Refining a nanobody against an actinomycete DUF3168 protein

The target was a DUF3168 domain-containing protein from Actinomycetes, and the sequence used may represent a single domain of it.

Target sequence: MRAHMEAVKALLAPLGRDVWFIDVPEGRPIAYPYIILWSSTGRMISETLCGTQSDLDDLLGVTCVGVSPEAVWSVSSLVRAALIDKHPQVDGRYVAELRLYDSQNVQADGDVTLPNSNRHPYFGVDLYSLRSTPA

The site lay across several strands and their neighboring loops. The strands offered aromatic and aliphatic side chains, including Trp38, Leu59, Tyr101 and Phe123, along with acidic ones such as Asp57 and Asp102. The loops added Ser40, Arg43, Asp109 and Asp111.

Starting nanobody: QVQLVESGGGLVQAGGSLRLSCAASGFISSLSFMHWYRQAPGKEREWVAAIFRAGSRTHYADSVKGRFTISRDNAKNTVYLQMNSLKPEDTAVYYCNVFNIEGPPRISDYWGQGTQVTVSS

Predicted complex (target, then binder):
């Protein structure tokens, strides 16, 4: 799973945005817009201990965060262009092309306030099908 | 806040069946992911099955494939685990888990208190 997440992050590198796994680090300035990658279950990390990593069939979550709905729409469009129909490169594995599975509409994060403001950031969530087999 | 309550556990003979239920309250995300885990005495908690609320995709650990079926009723906010052809090795406390997307950077795990399943030989 970590190798798959790194491969997806590599596909996003040209966007020049911060990409975090699961959580944004505490205590550092937030650079908007940014992207969070996550696995729907965390199952891949747990299954490594059980030796069930021969095949992967999971949902990759991609959260895009911006200072406005328009910023989120803009960065999510770039993310979709970078990921849809692409094969993340993982040594020793065949990874099927990424496909958009579902998405959540853009909404405000009411629990976070932008610096020096009463306004909130916005976010949207895309789910991609992530399938991988040993090569 | 999401609260999860498991039910349907009990004592059953090998080869028998049980149906577990997990009722959720306060659960609103269409993109949430619902799981069953189990923990036998003295062992690590292990993943059993997953279902995506937004779709029909299901996934199973190899140890339960063909014997267990996960399903959901979104109107009741309830997830089920139908366990058939039970073996003594299936004896464990079964936990419901919800992986809920509430907002960045917050992705929250919720756990129930568990229901005991005991399979006698």
């Amino acid at each position: 799973m970590r190798a798959h997440m790194e491969a997806v992050k590599a596909l996003l590198a040209p966007l020049g945005r911060d990409v975090w796994f699961i959580d944004v680090p505490e205590g550092r300035p937030i650079a908007y817009p940014y992207i969070i990658l996550w696995s729907s279950t965390g199952r891949m990390i747990s299954e490594t201990l059980c030796g069930t990593q021969s095949d992967l069939d999971d949902l990759l979550g991609v959260t895009c965060v911006g200072v406005s709905p328009e910023a989120v729409w803009s960065v999510s469009s770039l993310v979709r262009a970078a990921l849809i129909d692409k094969h993340p490169q993982v040594d020793g594995r065949y990874v099927a092309e990424l496909r958009l599975y579902d998405s959540q509409n853009v909404q405000a994060d009411g629990d976070v306030t932008l610096p020096n403001s009463n306004r909130h950031p916005y976010f949207g969530v895309d789910l991609y099908s992530l399938r991988s087999t040993p090569a | 806040q999401v609260q999860l309550v498991e039910s349907g556990g009990g004592l059953v003979q090998a080869g028998g069946s049980l149906r577990l239920s997990c009722a959720a309250s306060g659960f609103i995300s269409s993109l949430s992911f619902m799981h069953w885990y189990r923990q036998a005495p003295g062992k690590e908690r292990e993943w059993v099955a997953a279902i995506f609320r937004a779709g029909s995709r299901t996934h199973y650990a190899d140890s339960v494939k063909g014997r267990f079926t996960i399903s959901r009723d979104n109107a009741k906010n309830t997830v089920y685990l139908q366990m058939n052809s039970l073996k003594p090795e299936d004896t464990a406390v079964y936990y419901c888990n919800v992986f809920n997307i509430e907002g960045p950077p917050r992705i929250s795990d919720y756990w129930g208190q568990g229901t005991q399943v005991t399979v006698s030989s």

All structures, and every gain, loss or lack of change described here, came from computation rather than measurement. Residues are numbered sequentially along each chain, not by an antibody scheme, and mutations always refer to the nanobody. The starting design, which served as the first lead, could not be placed on the target with confidence.

1. Phe99Leu + Pro104Thr + Arg106Lys, all in CDR3, was predicted to diminish binding relative to the starting design. The mutations removed an aromatic ring, relaxed a proline's hold on the backbone and exchanged one positive side chain for another. Neither design settled into a reliable pose, so no contacts could explain the decline. The starting design remained the current lead.

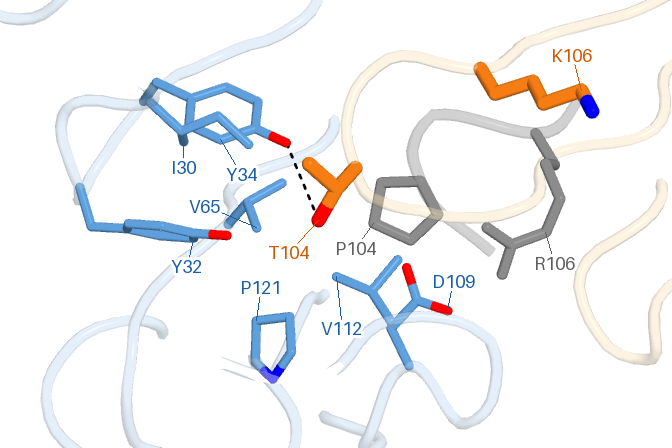
Pro104Thr and Arg106Lys near target Tyr34, Val65 and Asp109, with old side chains in gray, new ones in orange and target residues in blue. Each close-up shows one of several predicted models, with close polar atoms joined by dashes; the text goes by what most predictions agree on, which may be fewer bonds.

2. Arg57Tyr, in CDR2, was predicted to boost binding greatly. The nanobody now had a well-defined pose, in which Tyr57 hydrogen-bonded to the backbone of target Asp57 and lay against target Asp57, Asp58 and Leu59. Arginine might seem the natural partner for an acidic patch, but tyrosine probably suited this one by combining a rigid packing surface with a polar tip. This variant became the current lead.

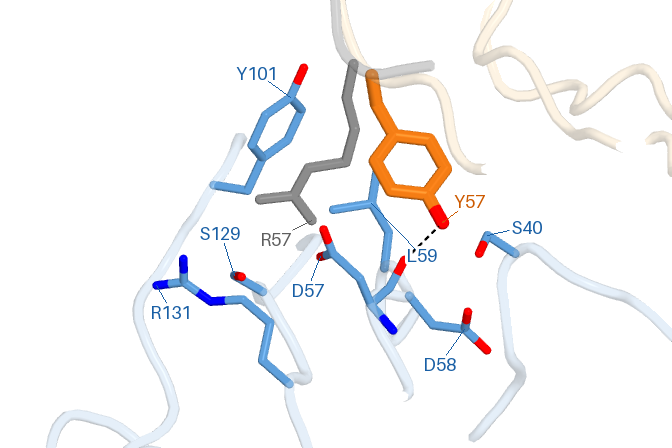
Arg57Tyr with target Asp57, Asp58, Leu59 and Tyr101.

3. For Leu31Ser + Glu102Trp + Arg106Tyr, the prediction was sharply diminished binding. In CDR1, Leu31 had rested on target Gln104 and Val125, whereas the smaller serine only grazed target Phe123. In CDR3, Trp102 made little contact, like the glutamate before it, and Tyr106 gave up the arginine's salt bridges to target Asp109 and Asp111. The pose shifted, and new contacts with target Ser40 and Thr41 apparently did not make up for the lost packing and charge pairing.

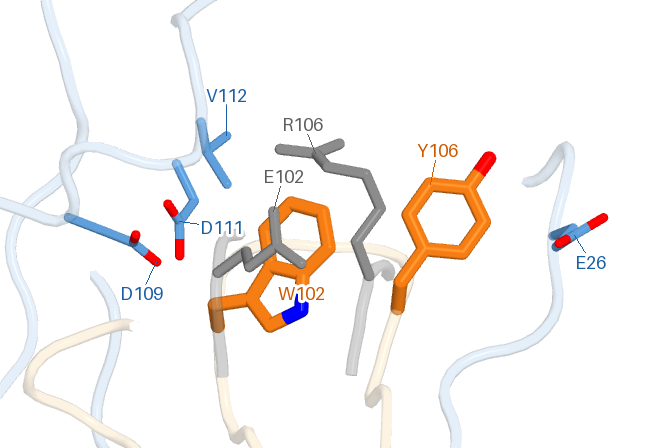
Arg106Tyr and Glu102Trp near target Asp109, Asp111 and Val112, with the old binder overlaid on the new pose.

4. Ile101Leu + Pro104Ala + Ile107Phe, all in CDR3, was predicted to boost binding. Ala104 lost the proline's packing on target Thr63 and Val65 but stayed against Phe123 and formed a backbone hydrogen bond to target Asp109, plausibly because alanine has the amide hydrogen that proline lacks. Phe107 kept the isoleucine's contacts with target Ile22, Trp38 and Arg43 and also reached Ile36, while Leu101 loosened its contact with target Trp38. No single mutation could be credited, and all three were carried into the new lead.

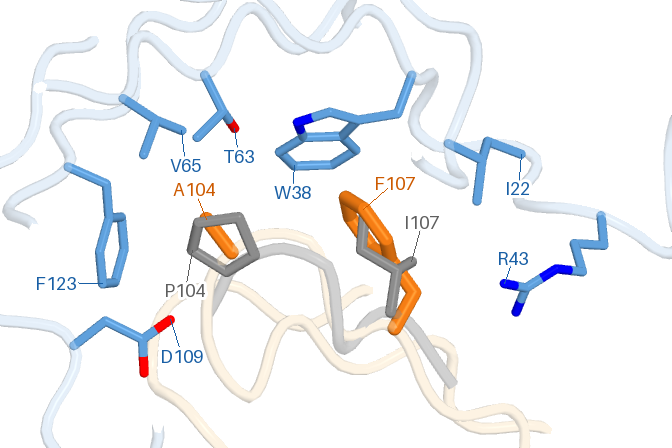
Pro104Ala and Ile107Phe with target Ile22, Trp38, Asp109 and Phe123.

5. Tyr57Leu + Ala104His + Arg106His was predicted to diminish binding severely, and the model no longer gave a dependable pose. Leucine could not supply a side-chain hydrogen bond to the backbone of target Asp57. Histidine added bulk at position 104, beside target Phe123, and at 106 it was a short, mostly uncharged substitute for an arginine paired with target aspartates. Any of these could have been responsible.

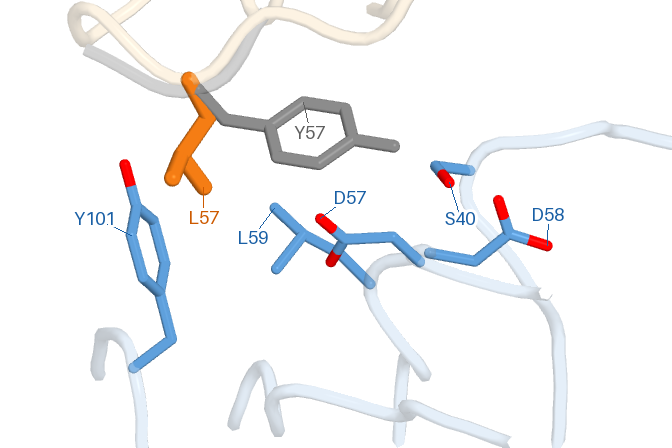
Tyr57Leu beside target Asp57, Asp58 and Leu59, with the variant overlaid on the earlier design's pose.

6. Ser56Gln alone was predicted to diminish binding. This CDR2 position hydrogen-bonded to target Tyr101 through its backbone both before and after, so the contacts did not explain the loss. The longer side chain gained no new partner, and serine was retained.

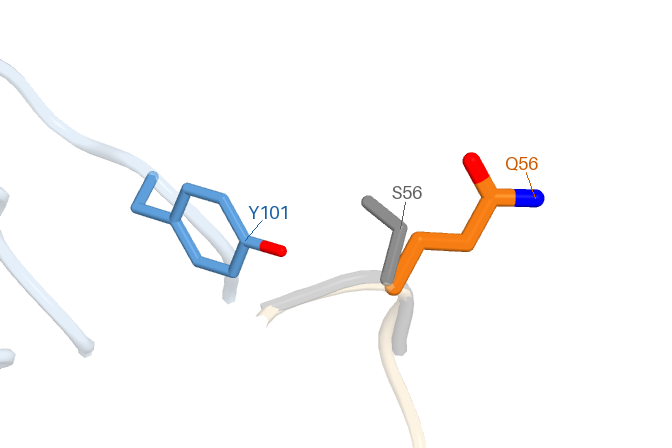
Ser56Gln next to target Tyr101.

7. Leu31Ile + Gly103Arg + Pro105Ser left predicted binding essentially unchanged. Ile31 added target Trp38 to the leucine's contacts, and Arg103 formed salt bridges with target Asp109 and Asp111. However, the nanobody's Arg106 lost its own bridge to target Asp109, neither Ser105 nor Phe107 packed on target Ile36 any longer, and Phe107 lost its backbone hydrogen bond to target Arg43. The second arginine may have competed with the first for the same acidic partners. Variant 4 stayed the current lead.

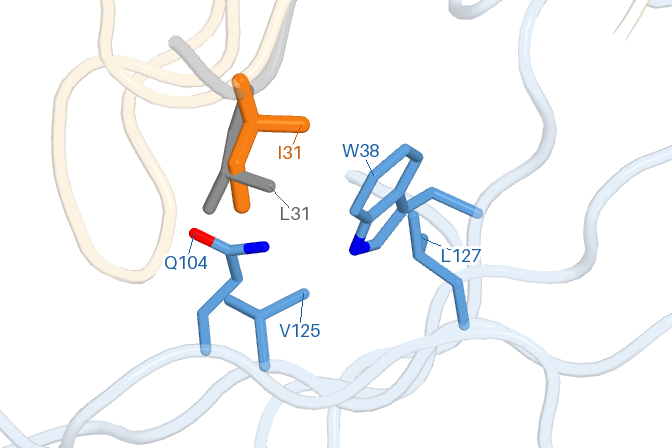
Leu31Ile with target Trp38, Gln104 and Val125.

8. With Phe33Leu + Phe99Met + Ala104Arg, binding was predicted to diminish steeply, and the placement became uncertain. In the current lead, Phe33 of CDR1 covered target Trp38, Ser40 and Leu59, while Phe99 of CDR3 met target Trp38 and Gly42. Leucine and methionine are hydrophobic too, but lack a flat ring to set against the tryptophan. Arg104 may also have been too large for its position, and these effects could not be separated.

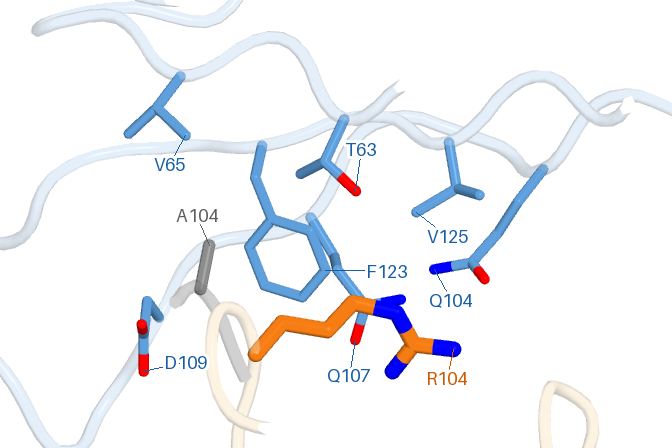
Ala104Arg among target Thr63, Val65, Asp109 and Phe123, with the variant overlaid on the earlier design's pose.

9. His35Met + Tyr57Leu + Arg106Leu + Phe107Tyr was likewise predicted to diminish binding greatly, leaving no trustworthy pose. His35 of CDR1 and Tyr57 had hydrogen-bonded to the target backbone at Ser40 and Asp57 respectively, and Arg106 had paired with target Asp109 and Asp111. Nonpolar side chains could reproduce none of this. Tyr107 made the opposite trade, adding a hydroxyl to a ring that had sat against hydrophobic target Ile22, Ile36 and Trp38.

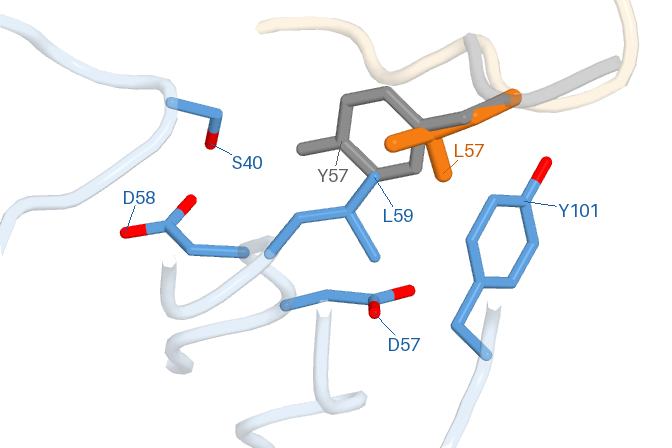
Tyr57Leu near target Ser40, Asp57 and Leu59, with the variant overlaid on the earlier design's pose.

10. Ala104Trp, on its own, was predicted to diminish binding drastically. The alanine had tucked against target Phe123 while its backbone bonded to target Asp109, but with tryptophan the nanobody could not be positioned reliably. The likely reason was that the bulky ring did not fit where the loop approached the target so closely, even though the surroundings were largely hydrophobic.

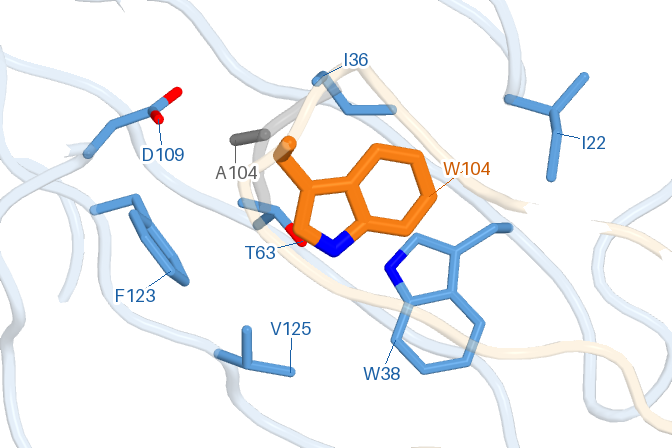
Ala104Trp with target Ile36, Trp38, Thr63, Asp109 and Phe123.

11. Phe33Tyr + Ser56Lys + Tyr57Phe + Arg106Asp brought a large predicted drop in binding and no well-defined pose. Asp106 put a negative charge where arginine had faced target Asp109 and Asp111, probably turning attraction into repulsion. Phe57 kept the ring but lacked the hydroxyl for bonding to target Asp57. With a hydroxyl also added at position 33 and a long lysine at 56, the variant did not reveal the cost of any one change.

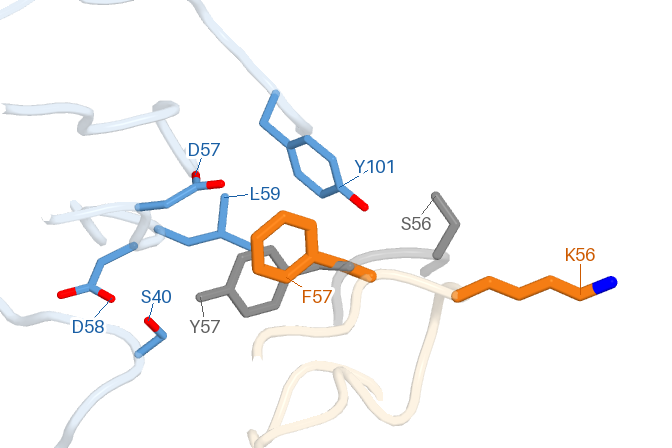
Tyr57Phe and Ser56Lys near target Asp57, Leu59 and Tyr101, with the variant overlaid on the earlier design's pose.

12. The single mutation Tyr57Glu was predicted to diminish binding by a wide margin. Glutamate still packed on target Leu59, but the hydrogen bonds to target Asp57 and Tyr101 and the packing on Asp58 disappeared. Nanobody His35 and His59 picked up contacts that evidently did not compensate. Repulsion from the target's aspartates may have contributed, but since positive arginine had also fared poorly here, the tyrosine's ring and hydroxyl seemed more important than charge.

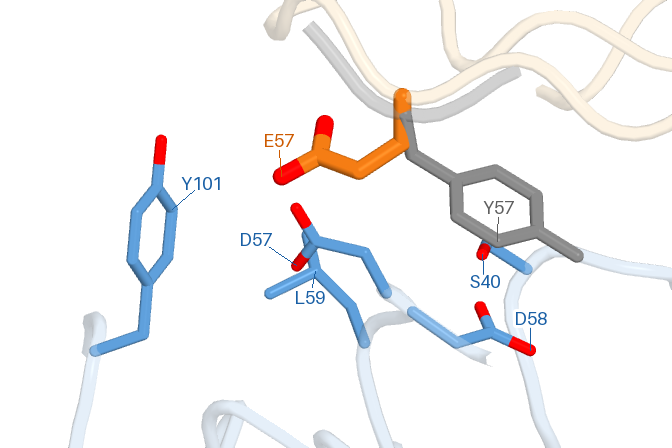
Tyr57Glu with target Asp57, Asp58, Leu59 and Tyr101, with the old binder overlaid on the new pose.

13. His59Arg + Ala104Trp + Asp109Thr was predicted to diminish binding heavily. Arg59, in CDR2, gained a hydrogen bond to the backbone of target Asp57, but replacing the nanobody's Asp109 removed a salt bridge to target Arg43. The pose shifted, and Trp104 lay on target Tyr34 and Ile36, having left the alanine's partners, Phe123 and Asp109. That relocation fitted the idea that tryptophan was too large for the original spot.

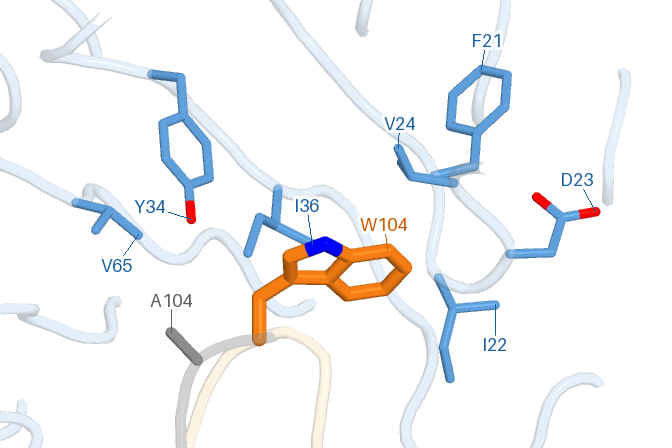
Ala104Trp with target Ile22, Val24, Tyr34 and Ile36.

14. Phe52Ile + Gly55Asp + Tyr57Met + Phe99Ile was predicted to diminish binding greatly, and no reliable pose emerged. Three aromatic rings went at once: Phe52 of CDR2 from target Tyr101 and Leu127, Tyr57 from target Asp58 and Leu59, and Phe99 from target Trp38 and Gly42. Aliphatic replacements probably covered these surfaces less well. Asp55 also replaced a flexible glycine that had only brushed target Tyr101. Variant 4 remained the current lead.

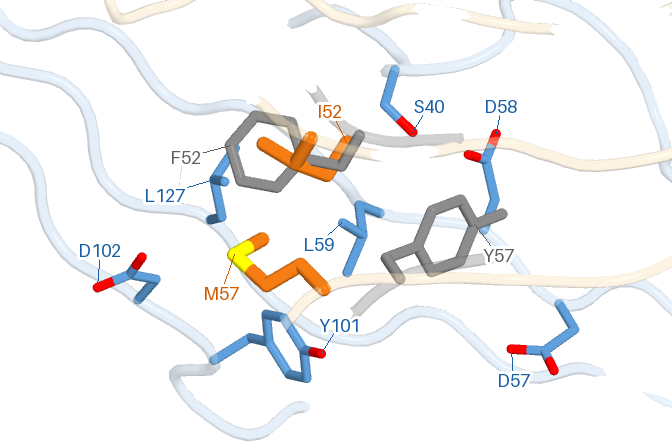
Tyr57Met and Phe52Ile with target Asp57, Leu59, Tyr101 and Leu127.

15. Leu31Ile + Phe52Tyr + Ala54Gly + Pro105Ser was predicted to boost binding. Tyr52 kept the phenylalanine's packing on target Tyr101 and Leu127, extended it to Leu59 and Asp102, and hydrogen-bonded to Asp102. Ile31 again reached target Trp38. Gly54 made only a glancing contact, and Ser105 traded the proline's packing on target Val24 and Ile36 for light touches. Because Ile31 and Ser105 had appeared in the neutral variant 7, the new hydroxyl at 52 was a plausible source of the gain, though it was not tested alone. All four mutations entered the new lead.

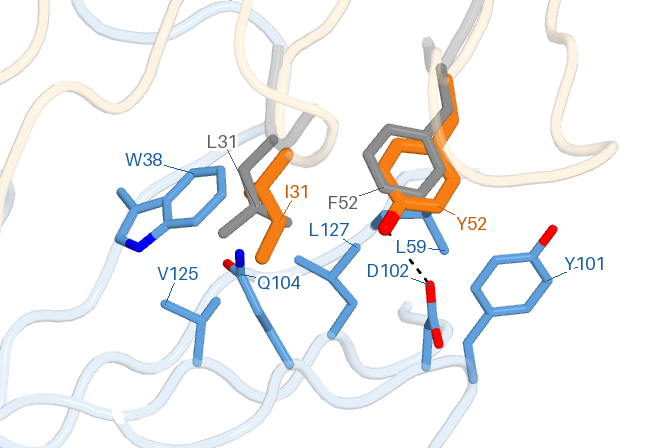
Phe52Tyr and Leu31Ile with target Trp38, Tyr101, Asp102, Val125 and Leu127.

16. His35Thr + Phe99Ser + Ala104Val + Ser105Asn was predicted to diminish binding. Val104 preserved the alanine's contacts, and Asn105 gained hydrogen bonds to target Trp38 and the backbone of Ile22. However, the shorter Thr35 lost the histidine's hold on target Ser40 and Thr41, and Ser99 no longer covered target Ile22, Trp38 and Gly42. The pose shifted, and nanobody Phe33 and Phe107 also lost some packing. These losses apparently outweighed the new polar contacts.

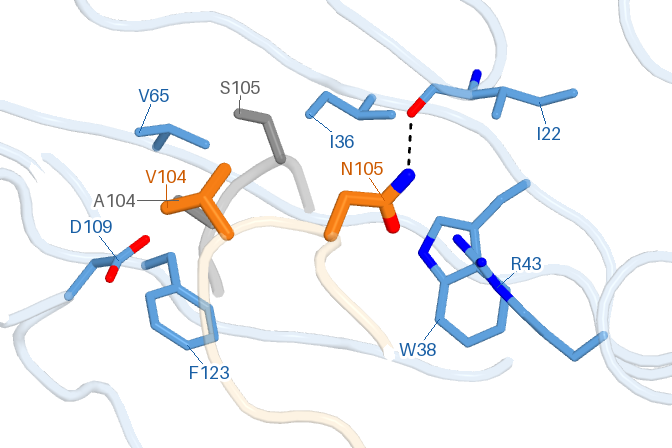
Ala104Val and Ser105Asn with target Ile22, Ile36, Trp38, Asp109 and Phe123.

17. Ser56Gly was predicted to have a neutral effect on binding. The backbone hydrogen bond to target Tyr101 survived, as it had with glutamine, and framework Trp47 gained a contact with target Leu49. The serine side chain therefore seemed dispensable, although a longer one had been unfavorable. Variant 15 stayed the current lead.

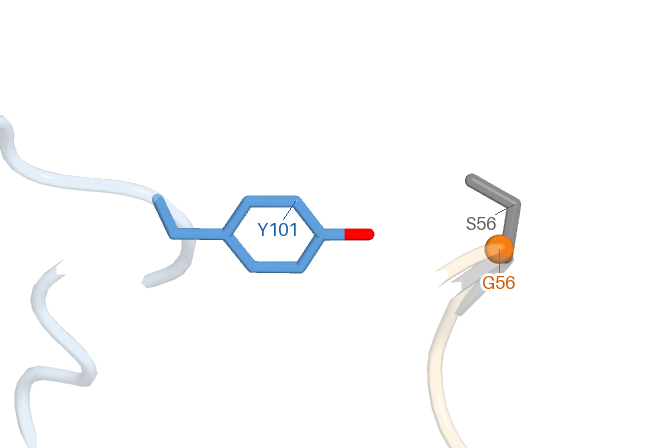
Ser56Gly next to target Tyr101.

18. For Tyr52Val + Phe99Gln + Ala104Met + Arg106Lys, binding was predicted to diminish greatly. Val52 retained only target Tyr101 among the tyrosine's partners, and Gln99 gave up the ring's packing and merely skimmed target Ser40. Met104 gained contacts with target Ile36 and Thr63 but lost the bond to target Asp109. Lys106, despite its charge, made no lasting contact, which suggested that arginine's broad guanidinium group was better at bridging target Asp109 and Asp111.

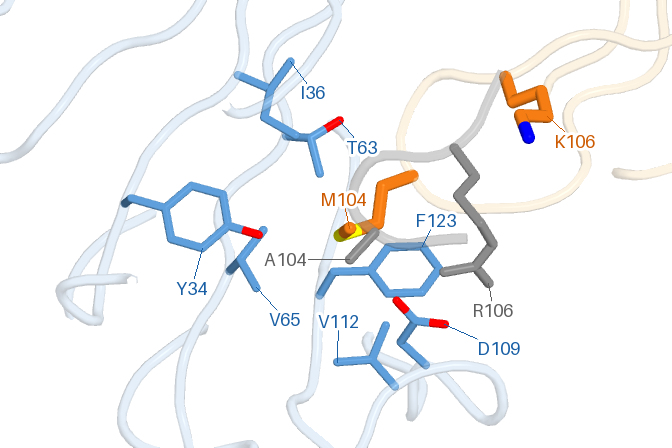
Ala104Met and Arg106Lys with target Ile36, Thr63, Asp109 and Phe123.

Variant 15 was the best design overall, with a confidently modelled interface and far better predicted binding than the start. It carried Leu31Ile + Phe52Tyr + Ala54Gly + Arg57Tyr + Ile101Leu + Pro104Ala + Pro105Ser + Ile107Phe.

Final nanobody: QVQLVESGGGLVQAGGSLRLSCAASGFISSISFMHWYRQAPGKEREWVAAIYRGGSYTHYADSVKGRFTISRDNAKNTVYLQMNSLKPEDTAVYYCNVFNLEGASRFSDYWGQGTQVTVSS

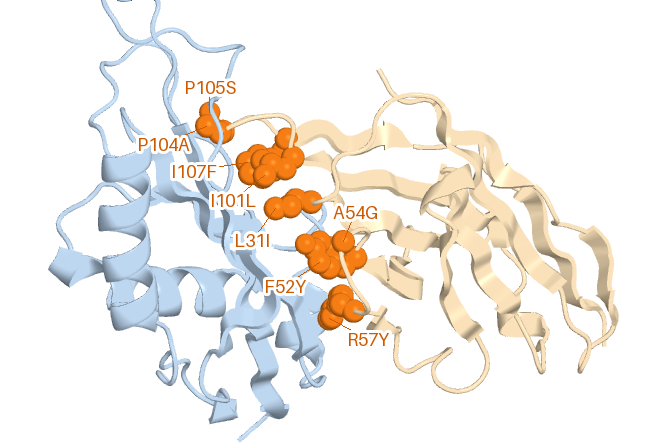
The whole final complex, with the target in pale blue, the nanobody in pale orange and side chains that differ from the start as orange spheres.

The predictions favored a binder that laid aromatic rings across this target's strands and anchored them with polar contacts. The clearest preference was for tyrosine at nanobody position 57, packing on target Asp58 and Leu59 and bonding to the backbone of Asp57. Other preferences rested mostly on combined mutations. Tyrosine at 52 suited target Tyr101, Asp102 and Leu127, while phenylalanines at 33, 99 and 107 and an aliphatic residue at 31 surrounded target Trp38. His35 bonded to the backbone of target Ser40, Arg106 paired with target Asp109 and Asp111, and framework Tyr37 and Trp111 rested on target Met44.

The predictions also favored small residues where the nanobody's backbone made the bond: serine or glycine at 56 and alanine at 104. They argued against bulk at those positions, against charge at 57, against replacing the interface rings with aliphatic or small polar side chains, and against giving up Arg106, even for lysine.